User: The target is a helix-turn-helix transcriptional regulator from Rothia, possibly just one domain of it.

Target sequence: MPRKGTGKANRFSELLNEEIKVLMTRQSQTLVSMEEQTGISRNRLSKSVYNSESPLNTNELDQLCKALGAKPSEVVRRAERALQYESFALAAYRSDEPKGADEIFE

Starting antibody Fv: VH: QVQLVQSGAEVRKPGASVKVSCKASGDTLLYFTVSWVRQAPGQGLEWMGSIRPAFGDTAYAQKFQGRVTITADESTSTAYMELSSLRSEDTAIYYCARSLSPYTALFSWGKGTLVTVSS VL: DIQMTQSPSTLSASIGDRVTITCRASEGIYESLAWYQQKPGKAPKLLIYKASNLASGAPSRFSGSGSGTDFTLTISSLQPDDFATYYCQQSYNILRTFGGGTKLEIK

Predicted structure:
Amino acid sequence: MPRKGTGKANRFSELLNEEIKVLMTRQSQTLVSMEEQTGISRNRLSKSVYNSESPLNTNELDQLCKALGAKPSEVVRRAERALQYESFALAAYRSDEPKGADEIFE
Amino acid sequence: QVQLVQSGAEVRKPGASVKVSCKASGDTLLYFTVSWVRQAPGQGLEWMGSIRPAFGDTAYAQKFQGRVTITADESTSTAYMELSSLRSEDTAIYYCARSLSPYTALFSWGKGTLVTVSS
Amino acid sequence: DIQMTQSPSTLSASIGDRVTITCRASEGIYESLAWYQQKPGKAPKLLIYKASNLASGAPSRFSGSGSGTDFTLTISSLQPDDFATYYCQQSYNILRTFGGGTKLEIK
């Protein structure tokens, strides 16, 4: 855990958090159950995994992946691919609808 | 106009299955999350499930778990929703819709496919 | 599942009225909420995303607000084109859920 907030997550970090959230949801894991398994507080998990107010650090990523039975390398790879596909999707969407595309992306 | 083209209306008997398709123009469907949403006559919208075609992972609403299968075909840029063990209560319009991720708004919708289940 | 409770289920209003529709989530969803407009025989259309952002092509008389559990869609001055059914939807987790809808009728 950082001693100070690390600032708002950049887009890659948001997508990394989202991949952890996908795994949690598919396994029916709650914030409570993940806190019990990892020792990461529910508030910290909510702020990082669910709301991307801050990025996960590498210790947290390791702990979450162990609890979820996932490899950190695979989670990172999925986040990288998601970022690449998002860039392509935005380009394709803008060519079909030349204005307002960025207004529906978070 | 709408970039998602859905298959035509279907009529089925109780106990049968139905498979509805959703095709995006070009190859763009594979980079989005595709959701299936249904609406029974006079009723509200009901999210059934989704797929991320690029990853092949799916999520299903608990109500439909075990009866619904959502797939995607990369070569044709087409998503499919198959609903089995049909009942008269499954009569509805079935929409496909897309979002940038599982967590963002459904910004683009197909026109819907009417599925009628009658004995 | 996160339950979304919309109210009222039906609303009668006159052209020019200020209209407010509410949506409540069964647990905190931050700002992961969208509003859709649906007219009879048509597919839903995105109106508001991320609680308060107006979708491309949506009229400026529409606004959204809220975070956490309580959300509001407001139409500042009702127009004839606004008589429709409105749905909220959470996307806080991958198991999306819709509210029950609010049918907005002319009085």
């Amino acid at each position: 855990m950082p001693r100070k907030g690390t600032g708002k997550a950049n887009r890659f970090s948001e997508l990394l958090n989202e991949e952890i959230k996908v795994l949690m949801t598919r396994q029916s894991q709650t914030l409570v159950s993940m806190e019990e398994q990892t020792g990461i507080s529910r508030n910290r998990l909510s702020k990082s995994v669910y709301n991307s107010e801050s990025p996960l650090n590498t210790n947290e990523l390791d702990q979450l992946c162990k609890a979820l039975g996932a490899k950190p390398s695979e989670v990172v790879r999925r986040a990288e691919r998601a970022l690449q596909y998002e860039s392509f999707a935005l380009a394709a969407y803008r060519s079909d609808e030349p204005k307002g595309a960025d207004e529906i992306f978070e | 106009q709408v970039q998602l083209v859905q298959s035509g209306a279907e009529v089925r008997k109780p106990g049968a299955s139905v498979k509805v398709s959703c095709k995006a123009s070009g190859d763009t469907l594979l980079y989005f999350t595709v959701s299936w949403v249904r609406q029974a006559p006079g009723q509200g919208l009901e999210w059934m499930g989704s797929i991320r075609p690029a990853f092949g992972d799916t999520a299903y609403a608990q109500k439909f778990q075990g009866r619904v299968t959502i797939t995607a075909d990369e070569s044709t840029s087409t998503a499919y929703m198959e609903l089995s063990s049909l009942r008269s209560e499954d009569t509805a319009i079935y929409y496909c819709a897309r979002s940038l991720s599982p967590y963002t708004a459904l910004f683009s919708w197909g026109k819907g496919t009417l599925v009628t289940v009658s004995s | 599942d996160i339950q979304m409770t919309q109210s009222p289920s039906t609303l009668s209003a006159s052209i020019g009225d200020r209209v407010t529709i509410t949506c409540r989530a069964s647990e905190g969803i931050y700002e992961s909420l969208a509003w859709y407009q649906q007219k009879p025989g048509k597919a839903p259309k995105l109106l508001i995303y991320k609680a308060s952002n107006l979708a491309s092509g949506a009229p400026s008389r529409f606004s959204g607000s809220g975070s956490g559990t309580d959300f509001t869609l407001t139409i500042s001055s009702l127009q004839p084109d606004d008589f429709a059914t409105y749905y909220c939807q959470q996307s806080y987790n991958i198991l999306r859920t819709f509210g029950g809808g609010t049918k907005l009728e002319i009085k």

Reply: Every structure and binding effect discussed here is computed, not measured.

User: Number each chain sequentially, with H: for heavy, L: for light and no prefix for the target. What do L:Y49S and L:K50N do together?

Reply: Predicted binding is essentially unchanged, so the starting design remains the parent. Framework L:Y49 packs against E103, and L:K50 in CDR-L2 against E106. Both contacts vanish as the pose shifts and the H:V2 backbone gains a hydrogen bond to D96, suggesting that they are replaceable.

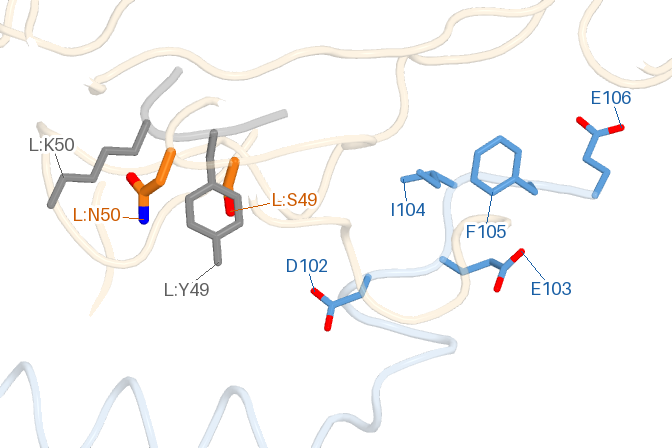
L:Y49S and L:K50N near E103 and E106, with old side chains gray, new ones orange and target residues blue. Throughout, dashed lines are the polar contacts of just the one model drawn; the text goes by what most predictions agree on, which may be fewer bonds.

User: What about H:F55Y in CDR-H2 with L:S56N in CDR-L2?

Reply: This variant ranks far worse and is dropped. In the parent, H:F55 rests on helical R78, R81 and A82, while L:S56 only grazes the target's tail. The variant has no reliable pose, so its contacts cannot explain the loss.

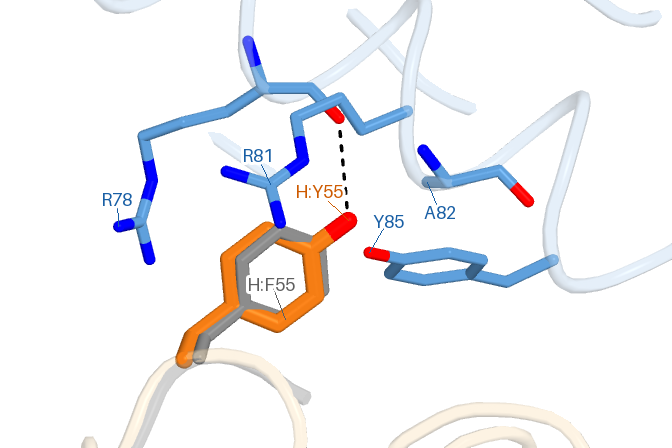
H:F55Y beside R78, R81, A82 and Y85.

User: And H:Y103F in CDR-H3 with L:Y92L in CDR-L3?

Reply: The pair is predicted to boost binding greatly and becomes the parent. H:F103 still packs on E18, K21 and V22, without tyrosine's hydrogen bonds to the E18 and V22 backbone. L:L92 keeps the backbone hydrogen bond to K21 and the packing on Y50, while L:Y30 loses its bond to N51. Nonpolar side chains may suit these surfaces better, but neither change can be credited alone.

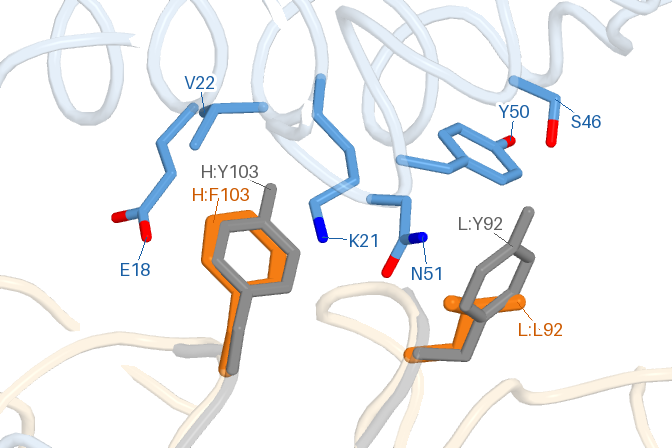
H:Y103F and L:Y92L with E18, K21, V22 and Y50.

User: How do H:R52G in CDR-H2 and H:S101D in CDR-H3 fare?

Reply: They are predicted to diminish binding sharply and are not kept. The parent's H:R52 forms a salt bridge with E19, and H:S101 brushes E18. No trustworthy pose emerges, but removing a positive charge and adding a negative one plausibly clashes with this acidic patch.

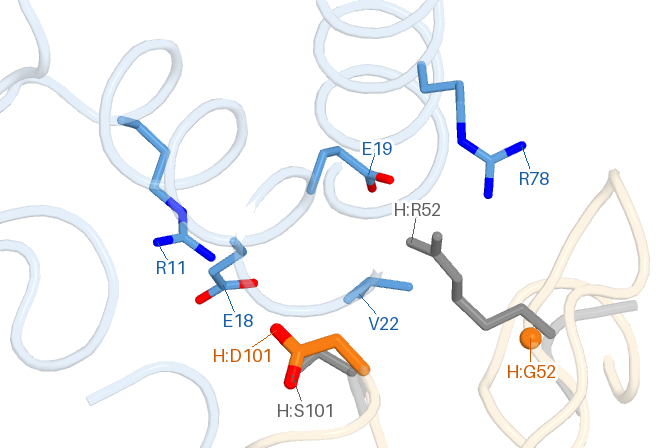
H:R52G and H:S101D overlaid on the parent's pose, near E18, E19 and R78.

User: What happens with H:F103N plus L:Y30L in CDR-L1?

Reply: Predicted binding is reduced, and the parent stays. Asparagine hardly reaches E18 and K21 and leaves V22, giving up the ring's packing. L:L30 lies against Y50 and N51 but cannot hydrogen-bond to S46. Either loss could contribute.

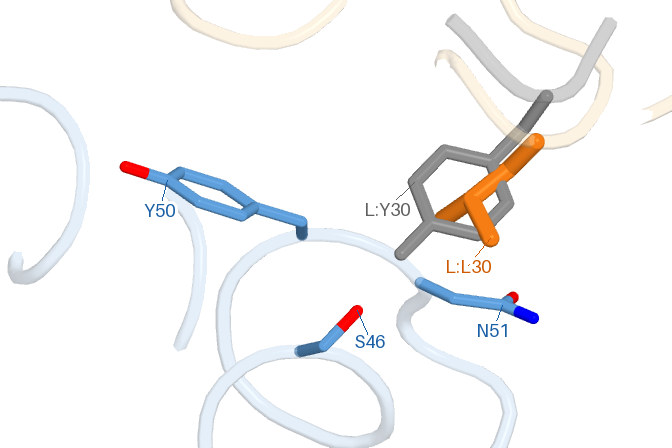
L:Y30L beside S46, Y50 and N51.

User: And H:L30Y in CDR-H1 with H:S101T?

Reply: This variant ranks better, and both changes carry forward. H:T101 packs on E18 and hydrogen-bonds to it, where serine made only glancing contact. H:Y30 touches Y85 less than leucine did, while H:F55 gains packing there. Threonine's added methyl may help seat its hydroxyl, though its share of the gain is unknown.

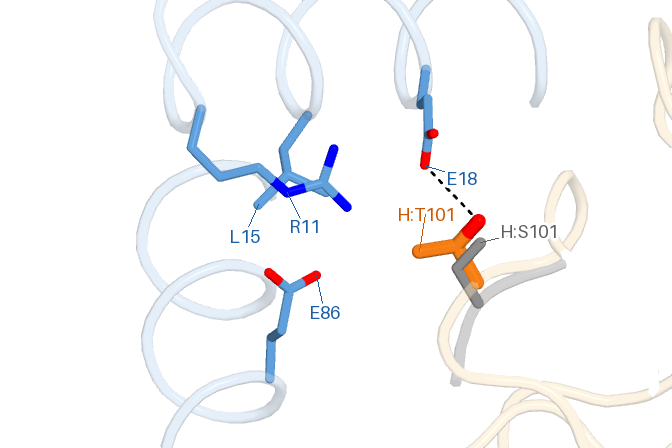
H:S101T with R11, L15, E18 and E86.

User: What about H:T58W in CDR-H2 with H:F103W?

Reply: The variant is predicted to bind far worse and is set aside. H:W58 retains the backbone hydrogen bond to R26, and H:W103 still covers E18, K21 and V22, but H:T101 loses its hold on E18. Tryptophan's bulk may disturb the fit, although the contacts hardly account for so large a drop.

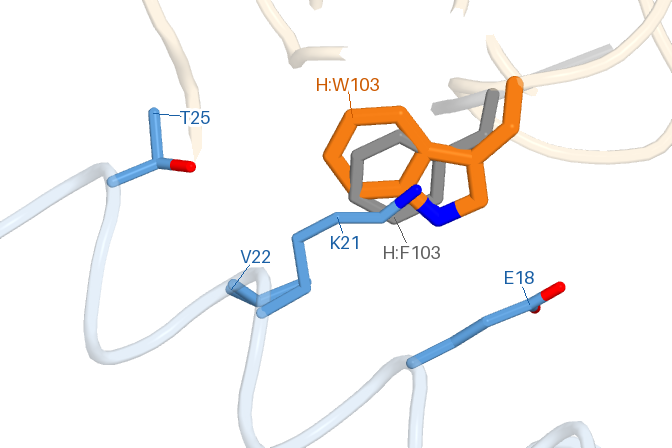
H:F103W against E18, K21, V22 and T25.

User: How about H:T101S and H:F107L, both in CDR-H3?

Reply: The ranking is about level, so the parent stands. Serine gives up the hydrogen bond and packing at E18, and leucine keeps Y93 but loses F105. New contacts may compensate: H:R98 forms a salt bridge with D96, the H:A54 backbone bonds to R81, and H:L100 packs on A89.

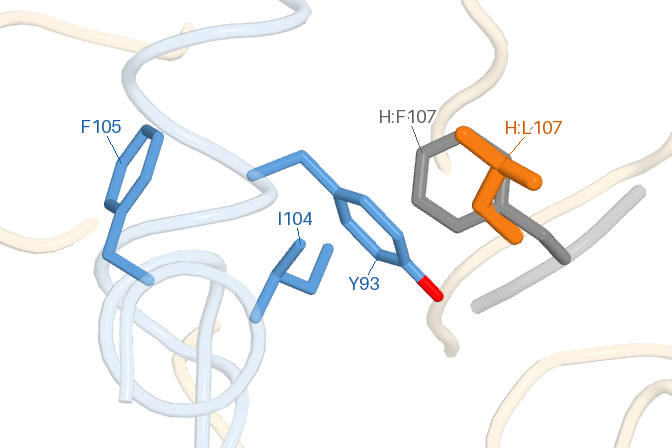
H:F107L near Y93, I104 and F105.

User: What does L:Y30F do alone?

Reply: It leaves predicted binding about the same and is not adopted. The ring stays on N51 and trades its hydrogen bond to S46 for packing, so the hydroxyl appears dispensable.

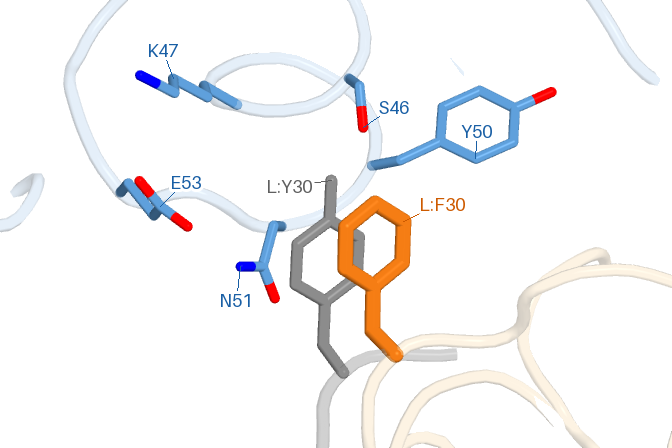
L:Y30F beside S46 and N51.

User: And H:Y31F in CDR-H1 with H:L100F in CDR-H3?

Reply: Predicted binding barely moves, and neither is kept. H:F31 packs on Y85, F88 and A89 just as tyrosine does. At H:100, leucine's contacts with E86 and F105 give way to a ring against A89, L90, Y93 and F105. H:T101 loses E18, perhaps offsetting that broader hydrophobic contact.

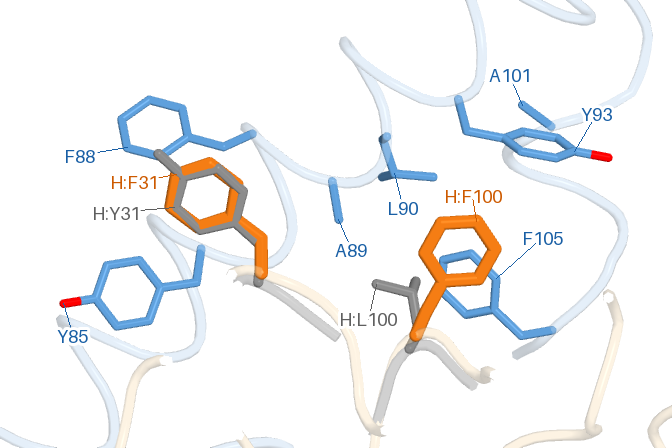
H:L100F and H:Y31F with Y85, F88, A89, L90, Y93 and F105.

User: What about L:N93I in CDR-L3?

Reply: Predicted binding is improved, making this the new parent. Asparagine has no stable contact with the target, whereas isoleucine packs on Y50 alongside L:L92. Covering more of that aromatic ring with a nonpolar side chain is the likely benefit.

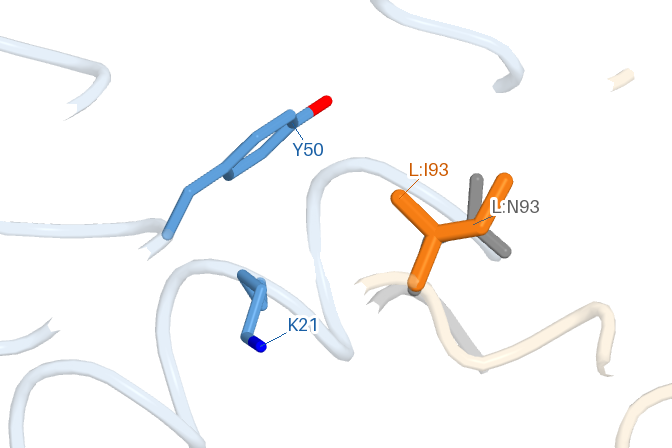
L:N93I near K21 and Y50.

User: How does L:Y30F fare on this parent?

Reply: It again ranks about the same and is left out. Packing replaces the S46 hydrogen bond and the N51 contact persists, even with isoleucine now at L:93.

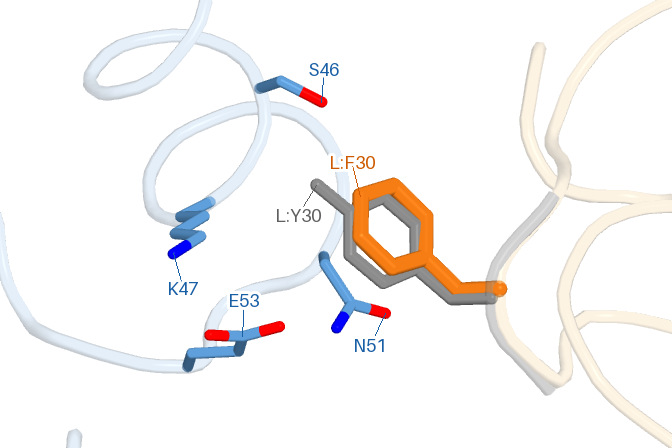
L:Y30F with S46, K47, N51 and E53.

User: And H:A54G in CDR-H2?

Reply: Predicted binding is effectively unchanged, so alanine stays. Its methyl packs on Y85; glycine instead makes a backbone hydrogen bond to that residue, and H:Y30 gains packing and a hydrogen bond there too. The two arrangements seem comparable.

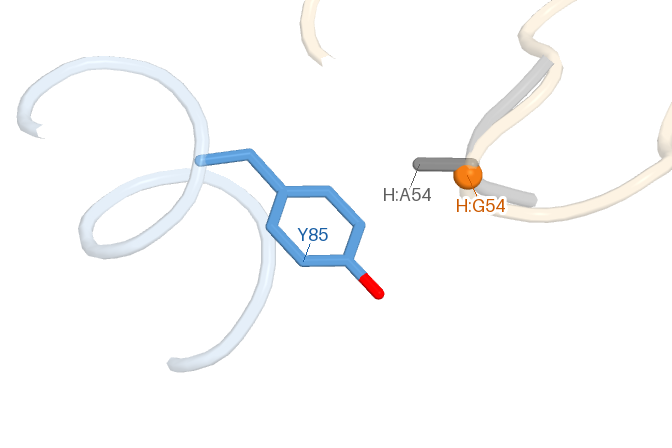
H:A54G beside Y85.

User: What does H:F55Y do by itself?

Reply: It is predicted to diminish binding and is not kept. Tyrosine hydrogen-bonds to the backbone of R78 and A82 and still packs on R78, R81 and Y85, but no longer on A82. Helical backbone groups already have bonding partners, so burying a hydroxyl there may cost more than it returns. This change may also have contributed to the earlier drop with L:S56N.

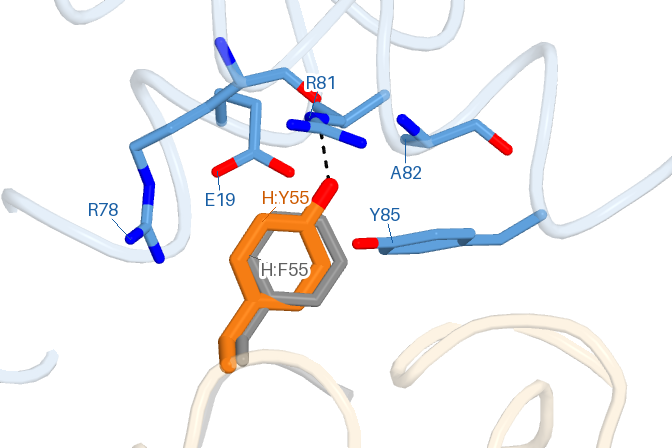
H:F55Y against R78, R81, A82 and Y85.

User: How about L:A55Q in CDR-L2?

Reply: The variant ranks on a par with the parent, which stays. Alanine makes no lasting contact, and the longer glutamine only skims I104, apparently too lightly to matter.

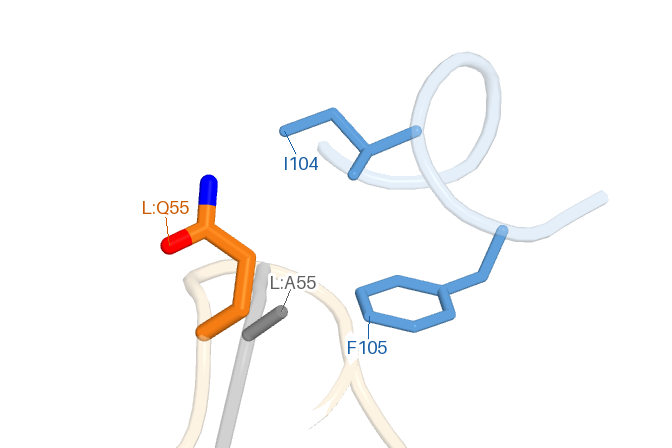
L:A55Q near I104 and F105.

User: And L:Y30H?

Reply: There is no clear shift in predicted binding, so tyrosine remains. Histidine packs on and hydrogen-bonds to both S46 and N51, whereas tyrosine bonds to S46 and packs on N51. Extra hydrogen bonds may add little here because water can also satisfy these polar groups.

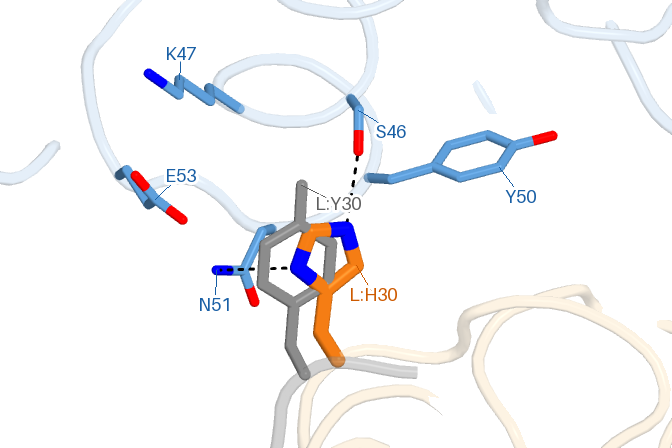
L:Y30H with S46, Y50 and N51.

User: What about L:I94Y in CDR-L3?

Reply: It is predicted to bind about as well and is not carried forward. Tyrosine extends isoleucine's packing on T25 to V22. Elsewhere, H:V2 meets Y93 and the H:A54 backbone bonds to R81, but H:T101 loses E18, so gains and losses may cancel.

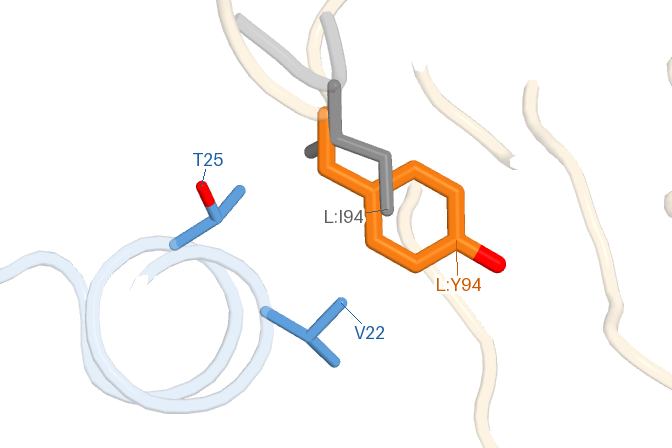
L:I94Y beside V22 and T25.

User: Which design is best overall?

Reply: The one combining H:L30Y, H:S101T, H:Y103F, L:Y92L and L:N93I ranks far better than the start and has a confidently predicted interface.

Its sequence: VH: QVQLVQSGAEVRKPGASVKVSCKASGDTLYYFTVSWVRQAPGQGLEWMGSIRPAFGDTAYAQKFQGRVTITADESTSTAYMELSSLRSEDTAIYYCARSLTPFTALFSWGKGTLVTVSS VL: DIQMTQSPSTLSASIGDRVTITCRASEGIYESLAWYQQKPGKAPKLLIYKASNLASGAPSRFSGSGSGTDFTLTISSLQPDDFATYYCQQSLIILRTFGGGTKLEIK

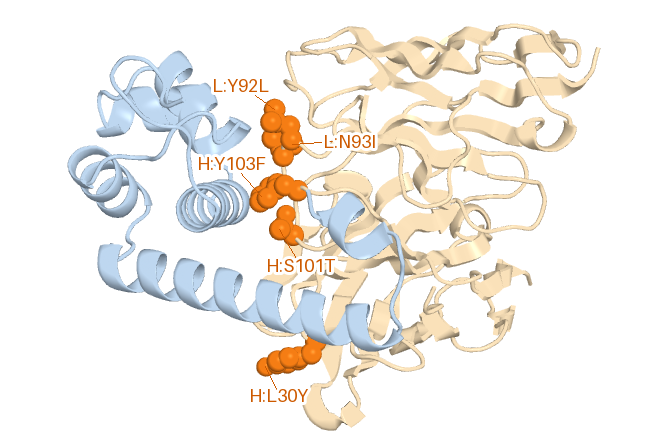
The final complex, with the target pale blue, the binder pale orange and the changed side chains as orange spheres.

User: What does this target want from a binder?

Reply: The predictions favor nonpolar packing on its helices: phenylalanine at H:103 over E18, K21 and V22, phenylalanine at H:55 along R78 to Y85, and aliphatic residues at L:92 and L:93 on Y50. Only the H:55 and L:93 preferences rest on single changes. Rings at H:31, H:32 and H:107 cover the stretch from Y85 to Y93, while L:I94 and L:L95 meet T25.

The favored design also pairs H:R52 with E19, H:D57 with R78 and H:T101 with E18, although several variants lose the last contact without ranking worse. L:30 accepts tyrosine, phenylalanine or histidine.

The predictions argue against a hydroxyl at H:55 and, less certainly because the changes come in pairs, against asparagine at H:103, tryptophans at H:58 and H:103, and a more negative surface facing E18 and E19. Added hydrogen bonds alone do not reliably improve predicted binding.